# Tuning a nanobody against a clostridial phosphatase-domain protein

Target, a phosphotyrosine protein phosphatase I domain-containing protein from Clostridia: MKKILFVCTGNTCRSPMAEVLFNKMLKERNITDISASSAGIAAYTGSPASDNAMAAVKELGADLSQHKARLVTRRLIEESDEIYCMSDSHAKALIGLFPEAEDKIRVLGGGIEDPFGGDINVYRACRDQILAALNDIIKR

Starting nanobody (VHH): QLQLVESGGGLVQAGGSLRLSCTASGSVINEGWFRQGPGKEREFVAYIFLGNGITYYADSVKGRFTISRDNAKNTLYLQMNSLKSEDTAVYYCAALESVDSDDYVWGKGTRVTVSS

The predicted pose of the binder on its target:
Amino acid sequence: MKKILFVCTGNTCRSPMAEVLFNKMLKERNITDISASSAGIAAYTGSPASDNAMAAVKELGADLSQHKARLVTRRLIEESDEIYCMSDSHAKALIGLFPEAEDKIRVLGGGIEDPFGGDINVYRACRDQILAALNDIIKR
Amino acid sequence: QLQLVESGGGLVQAGGSLRLSCTASGSVINEGWFRQGPGKEREFVAYIFLGNGITYYADSVKGRFTISRDNAKNTLYLQMNSLKSEDTAVYYCAALESVDSDDYVWGKGTRVTVSS
């Protein structure tokens, strides 16, 4: 089982959307040897996904209603085969904390704009940016 | 045992400013501020990685709040400007002791009330 970890700041917007959309893509393609999860570098454990993140992915048939935010830990980093950060600064922060994991830390699609505080249209744009980047990953 | 002590909370009028402080009793690798408003979940406000100085802010506070640190005093600050009524909350300092930590150590919190 190849494990992919998506990382953003709070684990309530970008990384939960990436997780649920990627797992949906894997299921649609009958790929059973890969799974995705997500975490935040400054998450408050247990926080739900934002309402607009839930609404944006629901439009595509994905469900974030059970999502609980979690903090990035050494265990999560060690268990993951590939780590996709939402920005260069997230990647830099993780490499600073876990330099031994540098070779598996990447930036998703060159960086995903932070939708936090925006309306549903901002979240739709973020979701679509994420989808484009995920399609590139899954073709590999 | 790492302990975090916040101070600087109080009552302030909308548009005003406050500076919160958090002093740590031992070594930390990163620190931040979270807040919990009435009837709401605790939420991220600002965070700093001590190794490289990288900072993160919630969109709701960007441009108004500044996180900083005095390493000699082992003290974290949150400068809050242009305060709004929705900034009313208990503000918590949080820190990780090491890369092996599974969760934050939390302070007891300091209350900020923004009156209109």

The target site combines loop residues (Thr9, Ile41 to Thr45, Leu71, Thr73, Phe98, Phe116) with helical ones (Arg74 and a face running from Ser89 to Leu97). Residues below are the binder's unless assigned to the target, and numbering is sequential, not by an antibody scheme. All structures and binding outcomes here are computed, not measured. Each mutant is made from, and compared with, the best design so far: the incumbent.

## 1. p.Asp102Tyr

Asp102 forms a salt bridge with target Arg75. What's the binding verdict on p.Asp102Tyr?

Prediction: Unfavorable, with much weaker binding. No reliable bound arrangement emerges. Neutral tyrosine cannot keep the charge pairing, which may explain the loss.

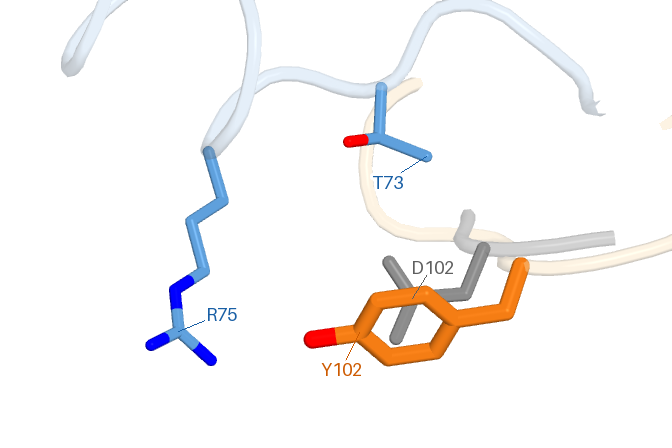
p.Asp102Tyr, with the old side chain gray, the new one orange, and target Thr73 and Arg75 blue. The close-ups each come from a single predicted structure, whose polar contacts are dashed; some don't hold up in repeat predictions, and the text doesn't count them.

## 2. p.Ile54Trp, p.Leu96Tyr, p.Tyr104Trp

Ile54 rests on target Lys92, and Leu96 on target Leu71. Tyr104 touches target Ala42 and Leu71 and hydrogen-bonds to the target's Ala43 backbone. Do these larger residues improve complementarity?

Prediction: No, binding worsens. Those contacts persist and Tyr96 bonds to the target's Val72 backbone, but Tyr56 loses its bond to the target's His90 backbone. The combined bulk may shift the fit.

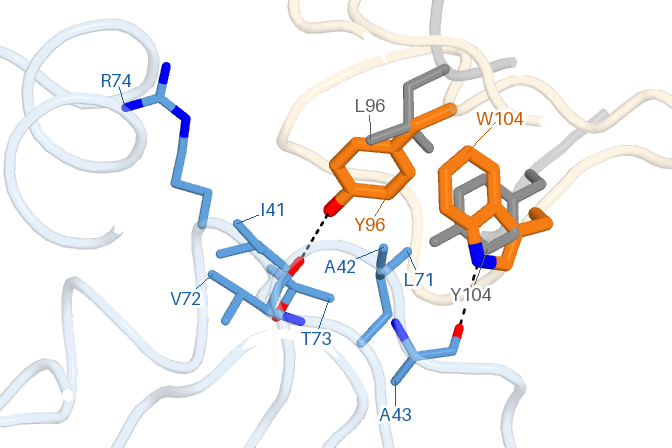
p.Tyr104Trp and p.Leu96Tyr near target Ala42, Ala43, Leu71 and Val72.

## 3. p.Tyr47Lys, p.Leu96Phe, p.Asp100Tyr

Tyr47 touches target Ala42, Leu96 meets target Leu71, and Asp100 pairs with target Arg74. True or false: these mutations cost binding.

Prediction: True, much binding is lost. The binder cannot be placed with confidence. Removing the salt bridge is one plausible cause, though no mutation is isolated.

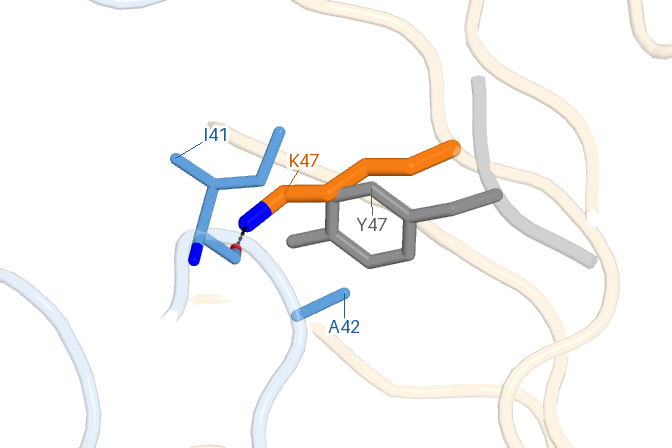
p.Tyr47Lys beside target Ile41 and Ala42.

## 4. p.Gly51Arg

Gly51 has no consistent contact with the target. Does p.Gly51Arg raise binding?

Prediction: It does, and this mutant becomes the incumbent. Arg51 only grazes target Gly96, so the contacts hardly explain the gain.

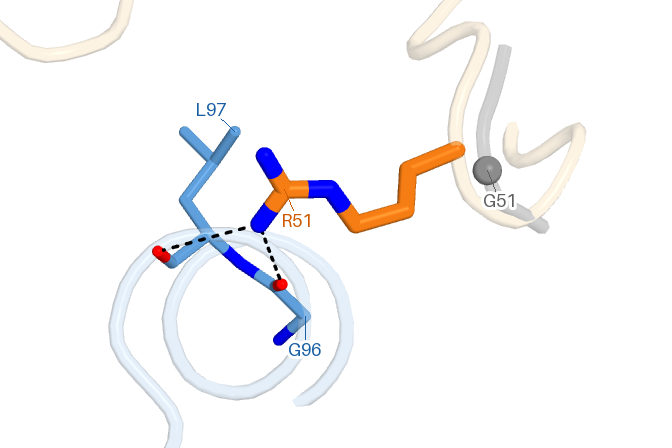
p.Gly51Arg near target Gly96 and Leu97.

## 5. p.Ser101Glu

Ser101 just brushes target Thr73. Should you expect p.Ser101Glu to leave binding intact, or change it?

Prediction: Change it, for the better, and the mutation is kept. Glu101 makes the same faint contact, while Val99 gains a backbone-to-backbone hydrogen bond with target Arg74. The benefit may come indirectly, through how the loop sits.

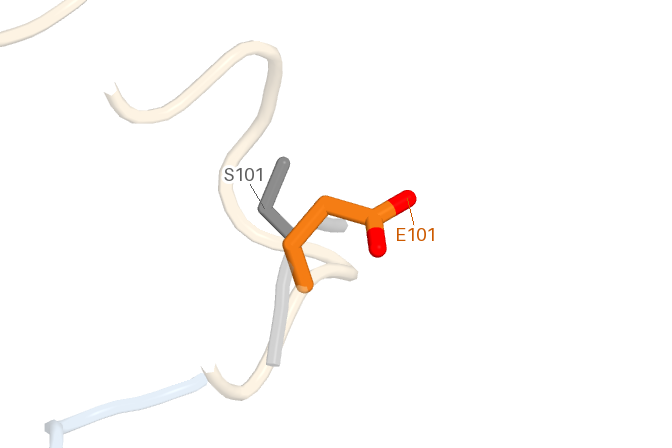
p.Ser101Glu, with no target residue close enough to draw.

## 6. p.Ile29Val

Ile29 lightly touches target Leu97. Would the p.Ile29Val mutant outcompete the incumbent?

Prediction: No, plausibly it would lose. The shorter valine no longer reliably reaches the target, although Leu96 gains contact with target Leu71. These small changes leave the cause unclear.

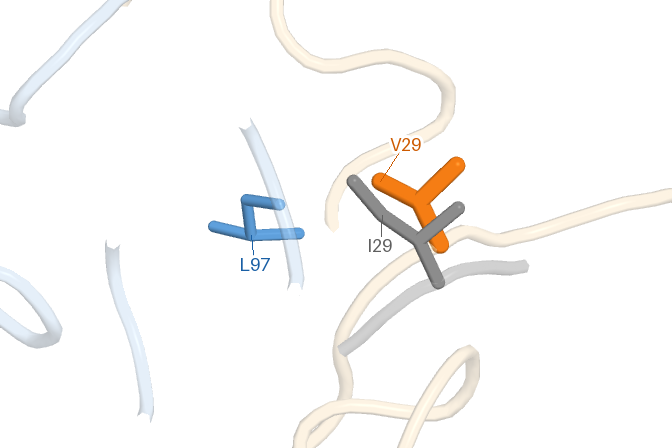
p.Ile29Val near target Leu97.

## 7. p.Tyr56Gln

Tyr56 lies against target Thr9, Ile41 and His90 and hydrogen-bonds to target Ser89. What's the verdict on p.Tyr56Gln?

Prediction: Indifferent, with no real change in binding, so the incumbent stays. Gln56 bonds to target Thr9 and Ser89 and touches target Ile41. Its polar contacts may compensate for the missing ring.

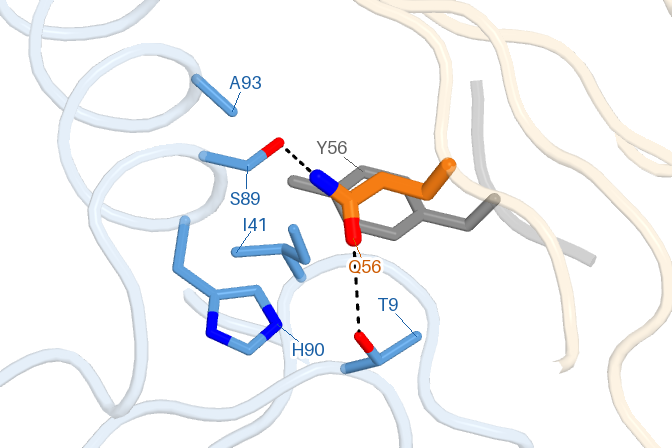
p.Tyr56Gln among target Thr9, Ile41, Ser89 and His90.

## 8. p.Ile29Val, p.Asn30Gly, p.Phe49Leu

Ile29 and Asn30 skim target Leu97, while Phe49 covers target Ile41, Ala93 and Leu97. Do these smaller residues improve complementarity?

Prediction: Yes, binding improves, and all three carry forward. Val29 and Leu49 retain their predecessors' contacts, Gly30 loses touch, and Asn52 gains a hydrogen bond to the target's Lys92 backbone. Since p.Ile29Val alone is unfavorable, the gain presumably comes from its companions or the combination.

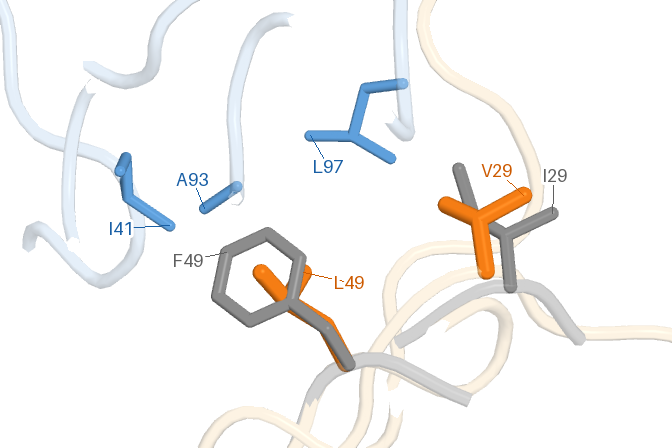
p.Phe49Leu and p.Ile29Val with target Ile41, Ala93 and Leu97.

## 9. p.Arg51Ser, p.Thr55Ile, p.Tyr104Leu

Arg51 now hydrogen-bonds to the target's Gly96 backbone, and Thr55 has no regular partner. Tyr104 bonds to the backbone of target Ala42 and Ala43, touching both and target Leu71. True or false: these mutations cost binding.

Prediction: True, some binding is lost. Ser51 merely brushes the target, Ile55 stays uninvolved, and Leu104 keeps only target Leu71. The missing backbone bonds probably outweigh packing gained elsewhere.

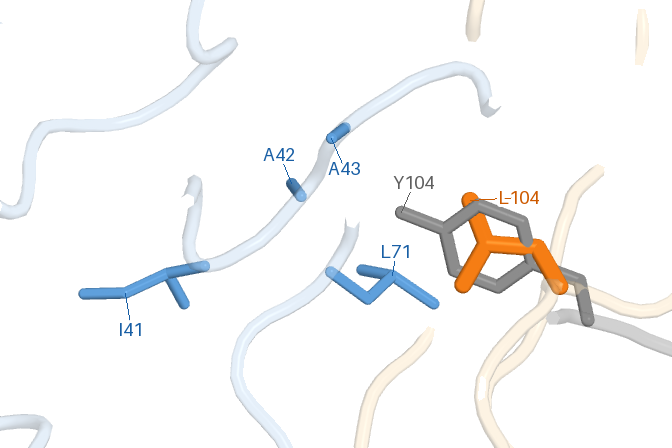
p.Tyr104Leu near target Ala42, Ala43 and Leu71.

## 10. p.Tyr104Arg

Tyr104 spans target Ala42, Ala43 and Leu71. Does p.Tyr104Arg raise binding?

Prediction: It doesn't; it lowers it sharply. Arg104 touches target Ala42 and Leu71 but bonds only to the target's Ala43 backbone, and Tyr56 loses a bond to target Ser89. A flexible, charged side chain probably suits this nonpolar patch poorly.

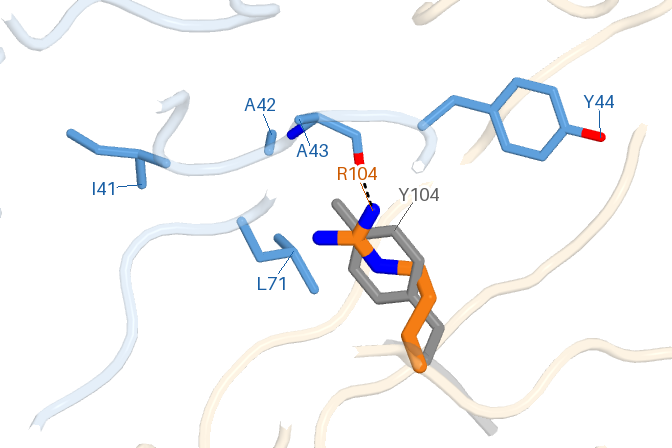
p.Tyr104Arg with target Ala42, Ala43, Tyr44 and Leu71.

## 11. p.Arg51Ile, p.Ile54Trp, p.Tyr56Ser

Arg51 bonds to target Gly96, Ile54 touches target Lys92 and Ala93, and Tyr56 engages target Thr9, Ile41, Ser89 and His90. Should these mutations leave binding intact, or change it?

Prediction: Change it, for the better, and all three are kept. Ile51 rests on target Gly96, and Ser56 bonds to target Thr9. Trp54 lies against target Ile41 and Ala93 and bonds to the backbone and side chain of target Ser89. Shrinking residue 56 may let tryptophan take over much of tyrosine's role, which would fit mutant 2, where Trp54 accompanies Tyr56 and the design fares worse.

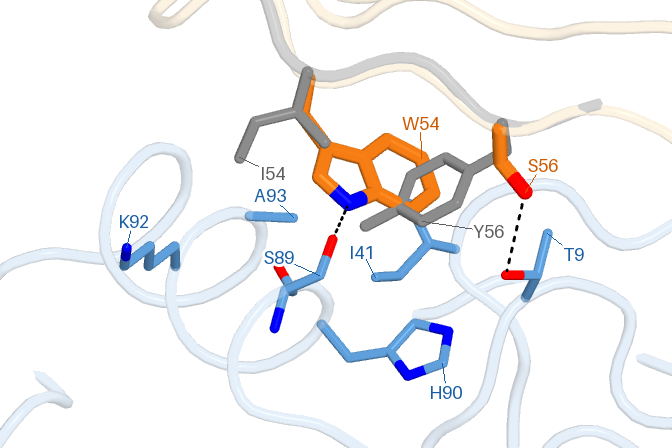
p.Ile54Trp and p.Tyr56Ser among target Thr9, Ile41, Ser89 and Ala93.

## 12. p.Tyr104Val

Tyr104 still bonds to the backbone of target Ala42 and Ala43 and touches target Leu71. Would the p.Tyr104Val mutant outcompete the incumbent?

Prediction: No, plausibly it would lose by a wide margin. Val104 scarcely reaches target Leu71, and both bonds vanish. Valine seems too short to span the patch.

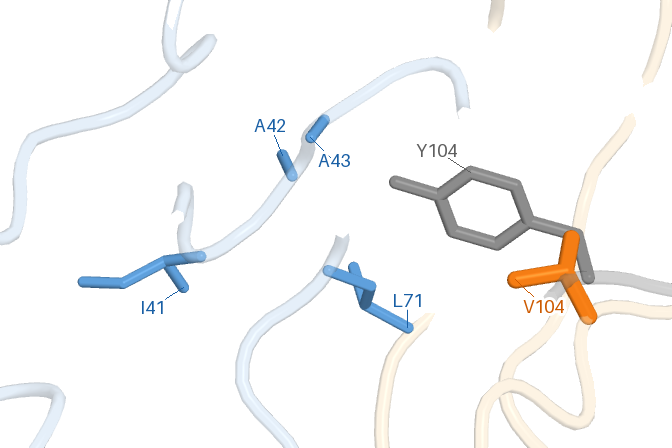
p.Tyr104Val near target Ala42, Ala43 and Leu71.

## 13. p.Ile51Thr

Ile51 sits against target Gly96. What's the verdict on p.Ile51Thr?

Prediction: Indifferent, with about the same binding, so Ile51 stays. Threonine makes the same contact, suggesting that this spot tolerates some polarity.

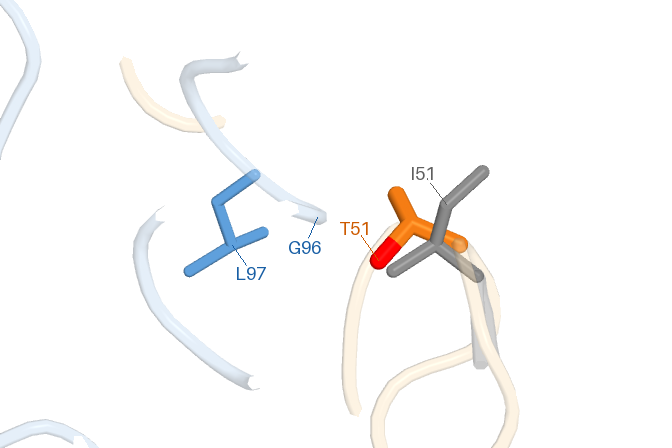
p.Ile51Thr beside target Gly96 and Leu97.

## 14. p.Leu49Trp

Leu49 contacts target Ala93 and Leu97. Does p.Leu49Trp improve complementarity?

Prediction: No, binding worsens greatly. Trp49 adds target Ile41, but Ile51 loses target Gly96 and Asp59 loses target Phe116. The large ring may wedge the surfaces apart.

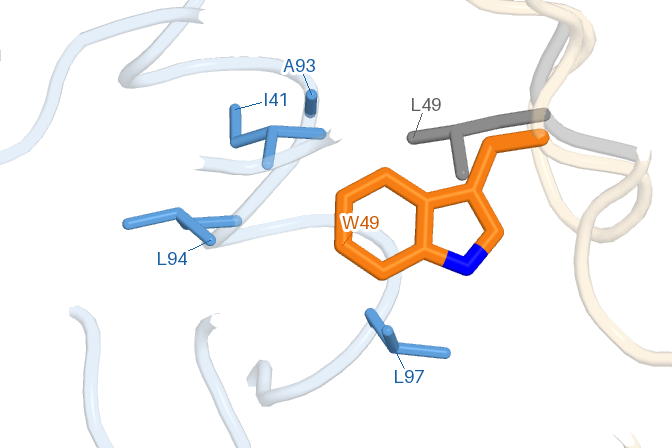
p.Leu49Trp among target Ile41, Ala93, Leu94 and Leu97.

## 15. p.Trp54Leu, p.Asp100Glu, p.Tyr104Phe

Trp54 bonds to target Ser89, Asp100 pairs with target Arg74, and Tyr104 bonds to target Ala42 and Ala43. True or false: these mutations cost binding.

Prediction: True, the loss is large, and no dependable complex emerges. Glutamate keeps the charge, but tryptophan's ring NH and tyrosine's hydroxyl both disappear. Lost hydrogen bonds are a reasonable suspect, though the three effects cannot be separated.

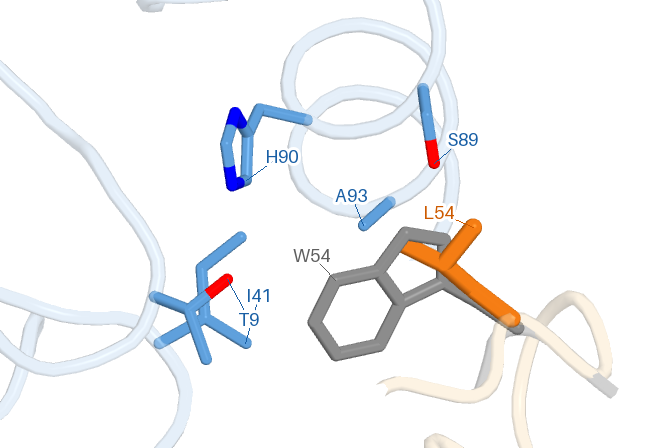
p.Trp54Leu laid onto the incumbent's pose, near target Ile41, Ser89 and Ala93.

## 16. p.Leu49Val

Leu49 rests on target Ala93 and Leu97. Does p.Leu49Val raise binding?

Prediction: It doesn't; binding is about flat, and Leu49 stays. Val49 keeps only target Leu97, while Leu96 picks up target Leu71, perhaps offsetting the loss.

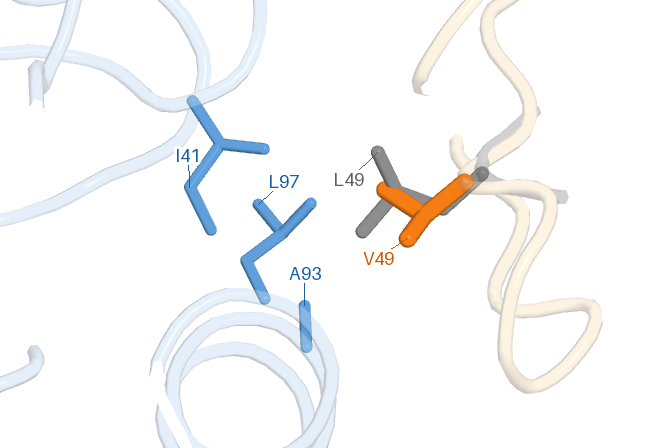
p.Leu49Val near target Ile41, Ala93 and Leu97.

## What this target wants

The best design is mutant 11: QLQLVESGGGLVQAGGSLRLSCTASGSVVGEGWFRQGPGKEREFVAYILLINGWTSYADSVKGRFTISRDNAKNTLYLQMNSLKSEDTAVYYCAALESVDEDDYVWGKGTRVTVSS

It carries p.Ile29Val, p.Asn30Gly, p.Phe49Leu, p.Gly51Ile, p.Ile54Trp, p.Tyr56Ser and p.Ser101Glu. Its interface is modelled confidently, and its predicted binding is far better than the starting design's.

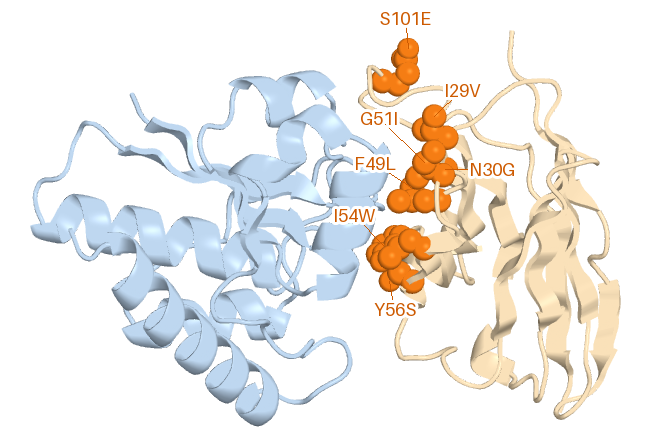
The final complex, with the target pale blue, the binder pale orange, and side chains that differ from the start as orange spheres.

The predictions favor tyrosine at 104, bridging the target's Ala42–Ala43 backbone and Leu71. They favor Trp54 against target Ile41, Ser89 and Ala93, alongside a small, polar Ser56. Leucine or valine suits position 49 against target Leu97, and isoleucine or threonine suits 51.

They also favor an acidic loop of Asp100, Glu101 and Asp102 near target Arg74 and Arg75, although Asp100 is never tested alone. Val99 lies against target Arg74, Leu97 and Phe98, while Phe34, Arg42, Phe44, Tyr47 and Trp106 cover target Ala42 and Tyr44. These positions are never mutated, so their preferences remain open.

The predictions argue against tryptophan at 49, tyrosine in place of Asp102, and short aliphatic residues or arginine at 104.